Researcher: The target is a Microgenomates group protein containing a transcription elongation factor GreA/GreB N-terminal domain, and the binder is an antibody Fv.

Target sequence: MTQSEKLEQLQAKLKVAEEKLAKAMKEQGEACGDACDWHDNNVYDLATSPTNTYQVFVDDLMREIRDLQKSK

Starting heavy chain (HC, VH) and light chain (LC, VL): VH: EVQLVESGGGVVQPGRSLRLSCAASGFTFSNYDMHWVRQAPGKGPEWVAVISKDGGEKHSADSVKGRFTISRDNSFNTLYLQMNSLGPEDTAVYYCARQHPNGPDILDNPILAFWGQGTLVTVSS VL: QSVLTQPPSVSGAPGQRVTISCTGSSSNIGGGEDVHWYQQLPGRAPKLLIFDNVLQPSGVPDRFSGSKSGTSASLAITGLQTEDEAYYYCQSFDDSLGEVVFGGGTKVTVL

Predicted structure:
Amino acid sequence: MTQSEKLEQLQAKLKVAEEKLAKAMKEQGEACGDACDWHDNNVYDLATSPTNTYQVFVDDLMREIRDLQKSK
Amino acid sequence: EVQLVESGGGVVQPGRSLRLSCAASGFTFSNYDMHWVRQAPGKGPEWVAVISKDGGEKHSADSVKGRFTISRDNSFNTLYLQMNSLGPEDTAVYYCARQHPNGPDILDNPILAFWGQGTLVTVSS
Amino acid sequence: QSVLTQPPSVSGAPGQRVTISCTGSSSNIGGGEDVHWYQQLPGRAPKLLIFDNVLQPSGVPDRFSGSKSGTSASLAITGLQTEDEAYYYCQSFDDSLGEVVFGGGTKVTVL
Repeated sequence: MTQSEKLEQLQAKLKVAEEKLAKAMKEQGEACGDACDWHDNNVYDLATSPTNTYQVFVDDLMREIRDLQKSK
Repeated sequence: EVQLVESGGGVVQPGRSLRLSCAASGFTFSNYDMHWVRQAPGKGPEWVAVISKDGGEKHSADSVKGRFTISRDNSFNTLYLQMNSLGPEDTAVYYCARQHPNGPDILDNPILAFWGQGTLVTVSS
Repeated sequence: QSVLTQPPSVSGAPGQRVTISCTGSSSNIGGGEDVHWYQQLPGRAPKLLIFDNVLQPSGVPDRFSGSKSGTSASLAITGLQTEDEAYYYCQSFDDSLGEVVFGGGTKVTVL
């Protein structure tokens, strides 16, 4: 796989991961509603929430893309 | 390191009961929905049941509904499967699995990111 | 039989490409449900290989890739290596049954 082909594959995966993150963020907002106070609500743990799951994956893909683009 | 260790398997006669345990370590057990999945010899996996992180919601496959009960004790980091009225069709390796958090509903399309090594249940006369 | 249908076996020589199909129906894959893939080495528990059709957990080699179209999903292994000899399972969710569903598995043999 060429460097160009690998970059395209990572960018396509990043797009999917960003869409999943956006969906997770929307669902988290709907589940919380107006009664949600993130200081008092342990119903969702931000460290283990779907939003955090996909945010970590997005961050990892962005790092891989940066590292590939710096490779000479 | 995430570890899931199943125990309680063995050879039992049809109609008998068995209780499986899954000891969890290396992560905050009470933050994760947990599953049981079984695999008969030479076959693909078959989902058995899910329990929510706080234990308040449970679902099971129609094939075991009414006979098997999933439960958990978050103070002892342990997942359980109570299996009643066992038949030969229940012969399988039983795995506990930790769901990667991927959505708000526990009965949906789980990502089963970590599996134990399983415990064998054989139902034989 | 399994709700998701996989070929029982596929084979290839080292360095070749193999694909594994996973065929469902409108009540699961065809209804928009994602597909996850697991690798099971002999005597071992399944290990997550691909999730959400195309995404890889950290540490999975990039020679493994997934795709989904219509009522089917596919796992591709390029640059086939001897350590890839294993069983591979697809998994999704069936909306009519309200259950997690798996394929019956595909044995990959490296010639």

What is the site like?

Modeller: It is mostly helical, with a short stretch of loop, and mixes charged, polar and hydrophobic side chains. All structures and effects here are computed rather than measured, from comparisons of predicted interfaces. Numbering is sequential along each chain.

Researcher: What does HC Y32F, in CDR-H1, do?

Modeller: Predicted affinity stays about level. The substitution removes a hydroxyl and keeps the ring. Neither this candidate nor the starting design docks reliably, so the start remains the baseline.

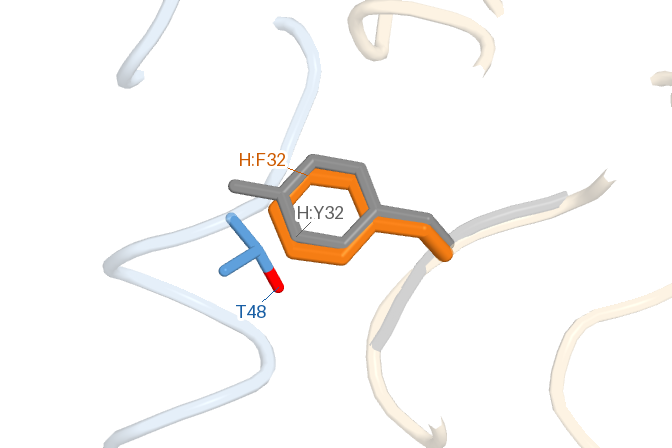
HC Y32F with target T48, showing the old side chain in gray, the new one in orange and the target in blue. Dashes in these pictures mark polar contacts in a single prediction; a bond that most other predictions lack is treated as absent in the text.

Researcher: And LC D52L with LC V54Y, both in CDR-L2?

Modeller: That candidate is predicted to bind worse, and the baseline stands. It loses a negative charge and adds hydrophobic bulk, but the placement is uncertain before and after, so contacts cannot explain the drop.

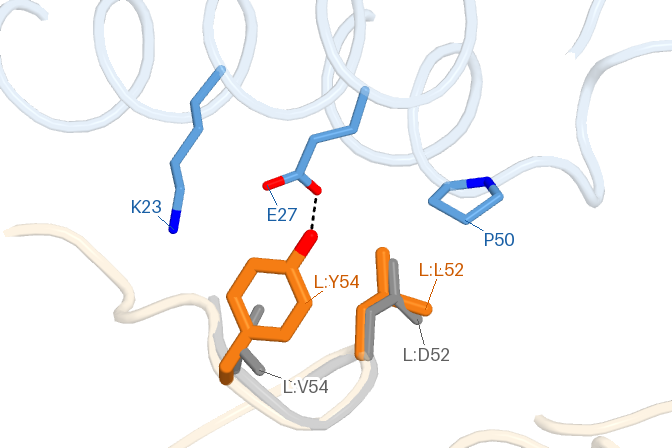
LC D52L and V54Y with target K23, E27 and P50, the old binder laid onto the new pose.

Researcher: What about HC P101Q, in CDR-H3?

Modeller: Computed binding hardly moves. A pose does emerge, with the glutamine resting against target P50 and T53 and hydrogen-bonding to T53 and Y54. Those contacts bring no clear predicted gain, so the proline stays.

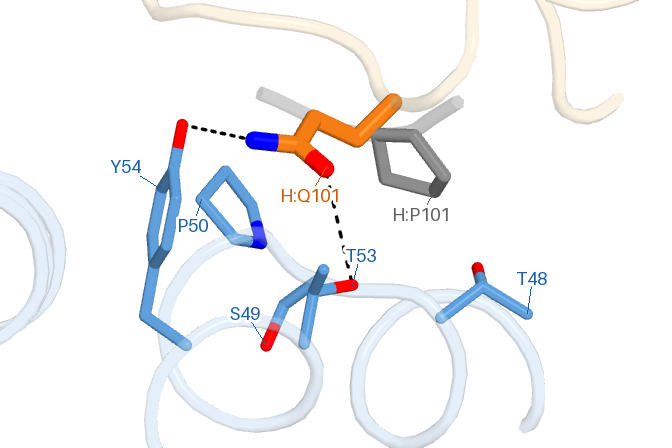
HC P101Q with target T48, S49, P50, T53 and Y54.

Researcher: Suppose HC P101N comes with LC Q56W.

Modeller: Predicted affinity falls, and neither is kept. Asparagine is a shorter amide than glutamine, and tryptophan adds a large ring to CDR-L2. With no dependable pose, I cannot say which matters.

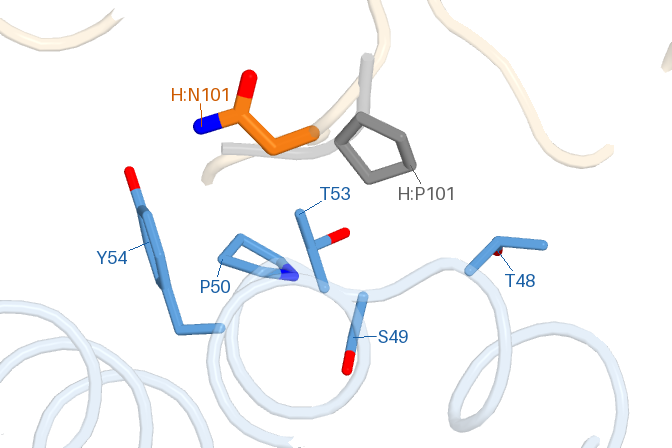
HC P101N with target T48, S49, P50, T53 and Y54.

Researcher: How does HC Y32R fare?

Modeller: It is predicted to bind about as well as the baseline, which stays. A positive charge in place of the ring leaves the docking unresolved, just as phenylalanine does.

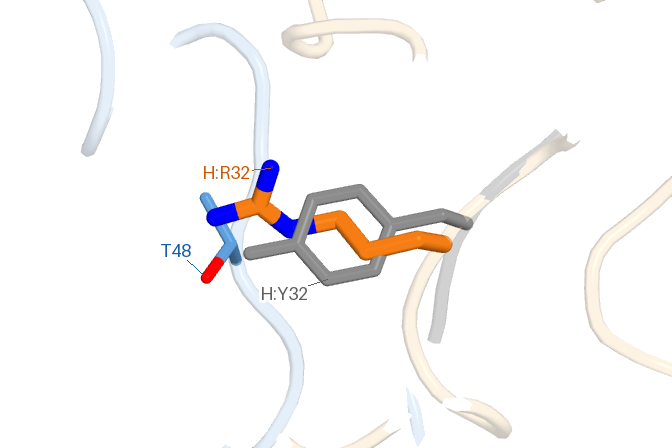
HC Y32R with target T48.

Researcher: What about LC L55F, in CDR-L2?

Modeller: Computed binding is essentially unchanged, so leucine remains. One hydrophobic side chain replaces another, but without a settled interface this says little about what the position prefers.

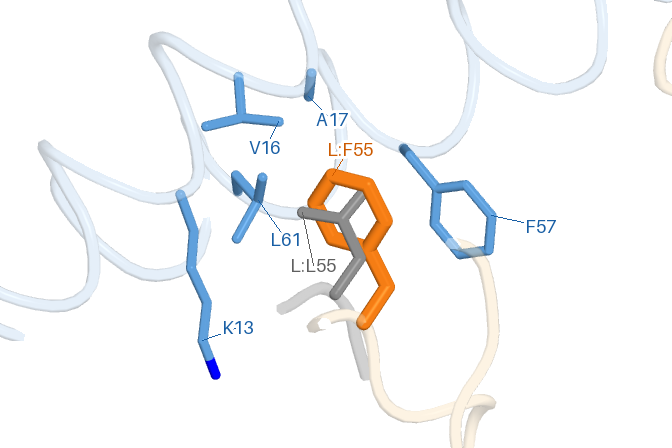
LC L55F with target K13, V16, A17, F57 and L61.

Researcher: What happens with HC N31P in CDR-H1 and HC H100M in CDR-H3?

Modeller: Computed binding goes up sharply, and this becomes the baseline. The previously uncertain docking is now well defined. HC P31 lies against target Y44 and T48, and HC M100 against T53 and F57. Proline may stiffen its loop, while flexible, nonpolar methionine plausibly suits a threonine methyl and an aromatic ring. This candidate alone cannot divide the credit.

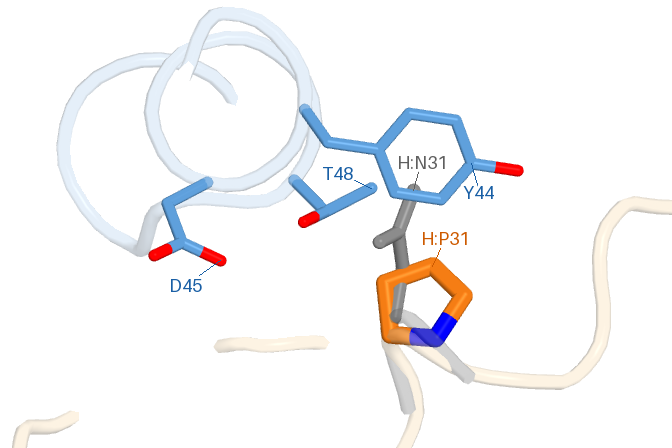
HC N31P with target Y44, D45 and T48.

Researcher: From there, what of HC P104T in CDR-H3 with LC P57R in CDR-L2?

Modeller: Predicted affinity falls steeply, so both prolines stay. In the baseline, HC P104 sits against target E27 and LC P57 only grazes target F57. The candidate has no reliable placement. Removing either proline could loosen a loop, and both replacements are more polar, but the effects cannot be separated.

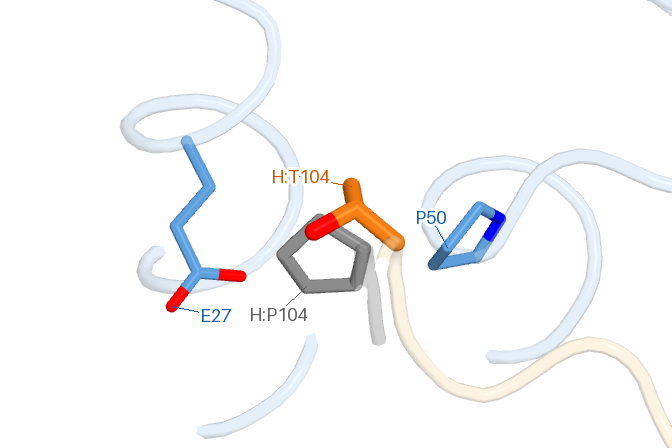
HC P104T with target E27 and P50.

Researcher: And HC Q99R with HC P104I, both in CDR-H3?

Modeller: This pair is predicted to bind better and joins the baseline. Neither glutamine nor arginine at HC 99 touches the target consistently, and isoleucine meets target E27 just as proline does, so the contacts leave the gain unexplained. Isoleucine might cover the glutamate's carbon chain better, or arginine might act indirectly. Proline is evidently not essential at HC 104.

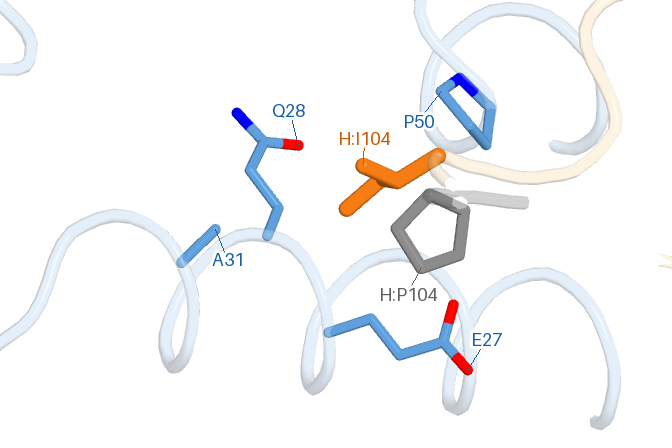
HC P104I with target E27, Q28, A31 and P50.

Researcher: What does LC L55A do?

Modeller: Computed binding goes down a long way, and the leucine is retained. It nestles against target K13, V16 and A17 along one helix face, whereas with alanine the docking becomes uncertain. A methyl group is probably too short to cover that patch. As a lone substitution, it ties the loss to this position.

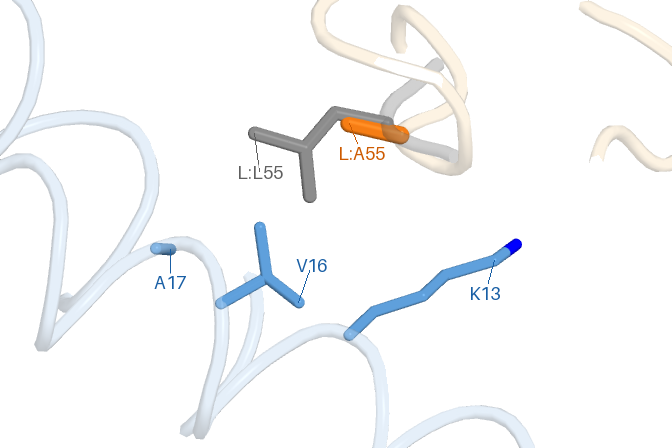
LC L55A with target K13, V16 and A17, the variant laid onto the earlier design's pose.

Researcher: How about LC F51I, in the framework, with LC D52W?

Modeller: The candidate is predicted to bind far worse, and the baseline holds. LC F51 leans on target F57, while LC D52 lies against K20 and Y54 and hydrogen-bonds to Y54. After the substitutions, no trustworthy pose remains. Tryptophan removes a carboxylate beside a lysine and may crowd the spot, but isoleucine's branching near the backbone could also fit poorly.

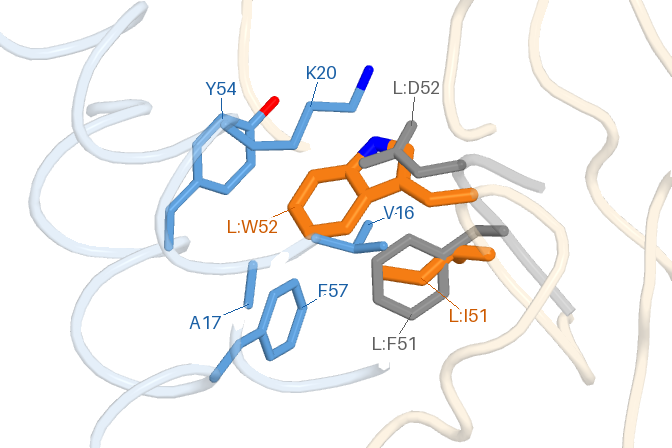
LC D52W and F51I with target V16, A17, K20, Y54 and F57.

Researcher: What about LC V54A with LC P57T?

Modeller: There is a large fall in predicted affinity, so neither carries forward. Valine rests on target V16, whereas alanine merely brushes K13. At LC 57, proline's faint contact with target F57 gives way to nothing consistent. Lost hydrophobic packing is a plausible cause, though so is a looser loop.

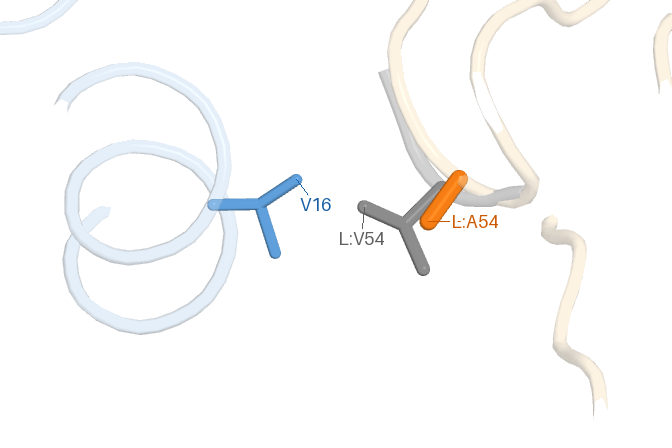
LC V54A with target V16.

Researcher: And HC M100H, restoring the starting residue?

Modeller: Computed binding goes down heavily, and methionine stays. Histidine still touches target T53 but loses F57, which suggests that the stiffer, more polar ring fits this spot less well. This isolates HC M100 as an important part of the earlier paired gain.

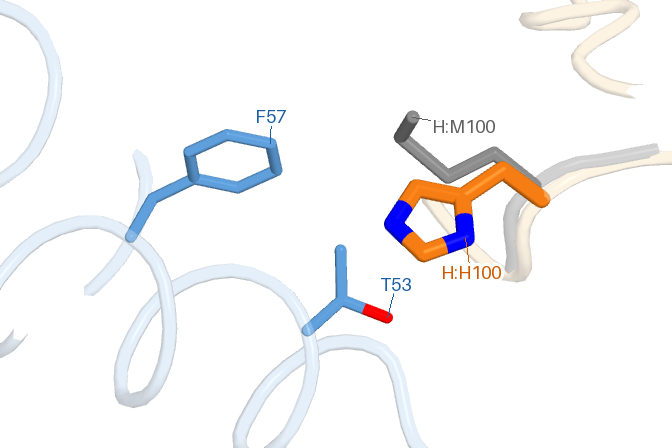
HC M100H with target T53 and F57.

Researcher: What does LC F51L do alone?

Modeller: Predicted affinity rises, giving a new baseline. Both side chains contact target F57, so the contacts do not explain the difference. Leucine may fit more comfortably against that ring while staying hydrophobic. It also shows that the earlier loss with isoleucine need not reflect a requirement for an aromatic residue.

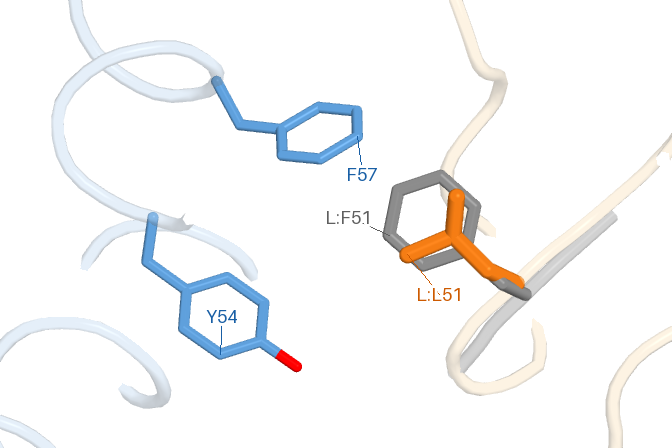
LC F51L with target Y54 and F57.

Researcher: What if HC P31N and LC L51F are combined?

Modeller: That is predicted to bind worse, so the baseline is kept. HC 31 touches target T48 either way, and LC 51 keeps target F57, leaving no lost partner to blame. Undoing the favorable leucine could account for the drop by itself, so the proline's own contribution remains unclear.

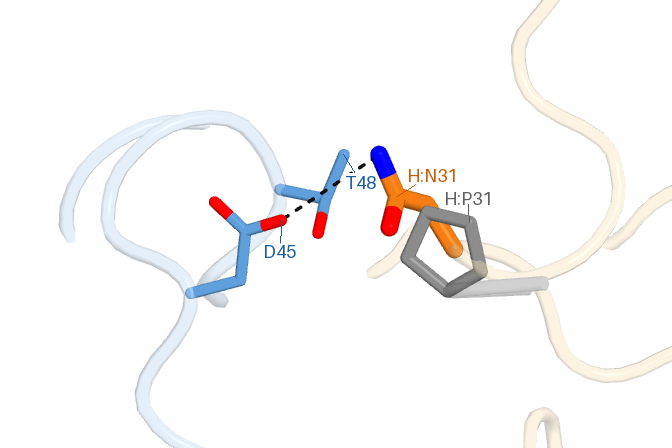
HC P31N with target D45 and T48.

Researcher: Which design is best overall?

Modeller: The one carrying HC N31P, Q99R, H100M and P104I with LC F51L. It is predicted to bind far better than the start, with a confidently modelled interface.

Its sequences are: VH: EVQLVESGGGVVQPGRSLRLSCAASGFTFSPYDMHWVRQAPGKGPEWVAVISKDGGEKHSADSVKGRFTISRDNSFNTLYLQMNSLGPEDTAVYYCARRMPNGIDILDNPILAFWGQGTLVTVSS VL: QSVLTQPPSVSGAPGQRVTISCTGSSSNIGGGEDVHWYQQLPGRAPKLLILDNVLQPSGVPDRFSGSKSGTSASLAITGLQTEDEAYYYCQSFDDSLGEVVFGGGTKVTVL

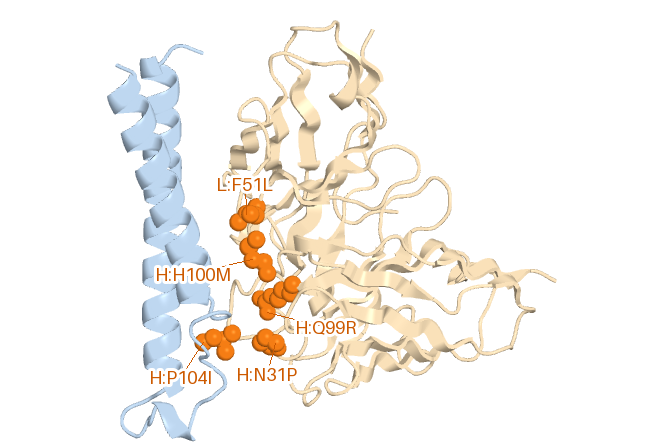
The final complex, with the target in pale blue, the binder in pale orange and side chains differing from the start as orange spheres.

Researcher: What does this target want from a binder?

Modeller: The predictions favor well-fitted nonpolar side chains on its helices. Single substitutions support leucine at LC 55 against target K13, V16 and A17, leucine at LC 51 against F57, and methionine at HC 100 against T53. The methionine's contact with F57 is absent from the final model.

Other features have less direct support. LC V54 covers target V16, and HC I104 meets E27. HC P31, Y32 and P101 gather at target T48, with P101 also making a backbone hydrogen bond to T53, while HC N102 lies against Y54. Acidic residues suit the target's lysines: LC D34 forms a salt bridge with K20, LC D62 forms one with K6, and LC D52 sits by K20 while hydrogen-bonding to Y54. HC D108 lies near the like-charged target E27, a possible but untested liability.

The predictions argue against shrinking LC L55 to alanine or returning histidine to HC 100. They also suggest caution about bulky hydrophobic residues at LC 52, trimming LC V54 or replacing LC P57, although those substitutions appear only in pairs.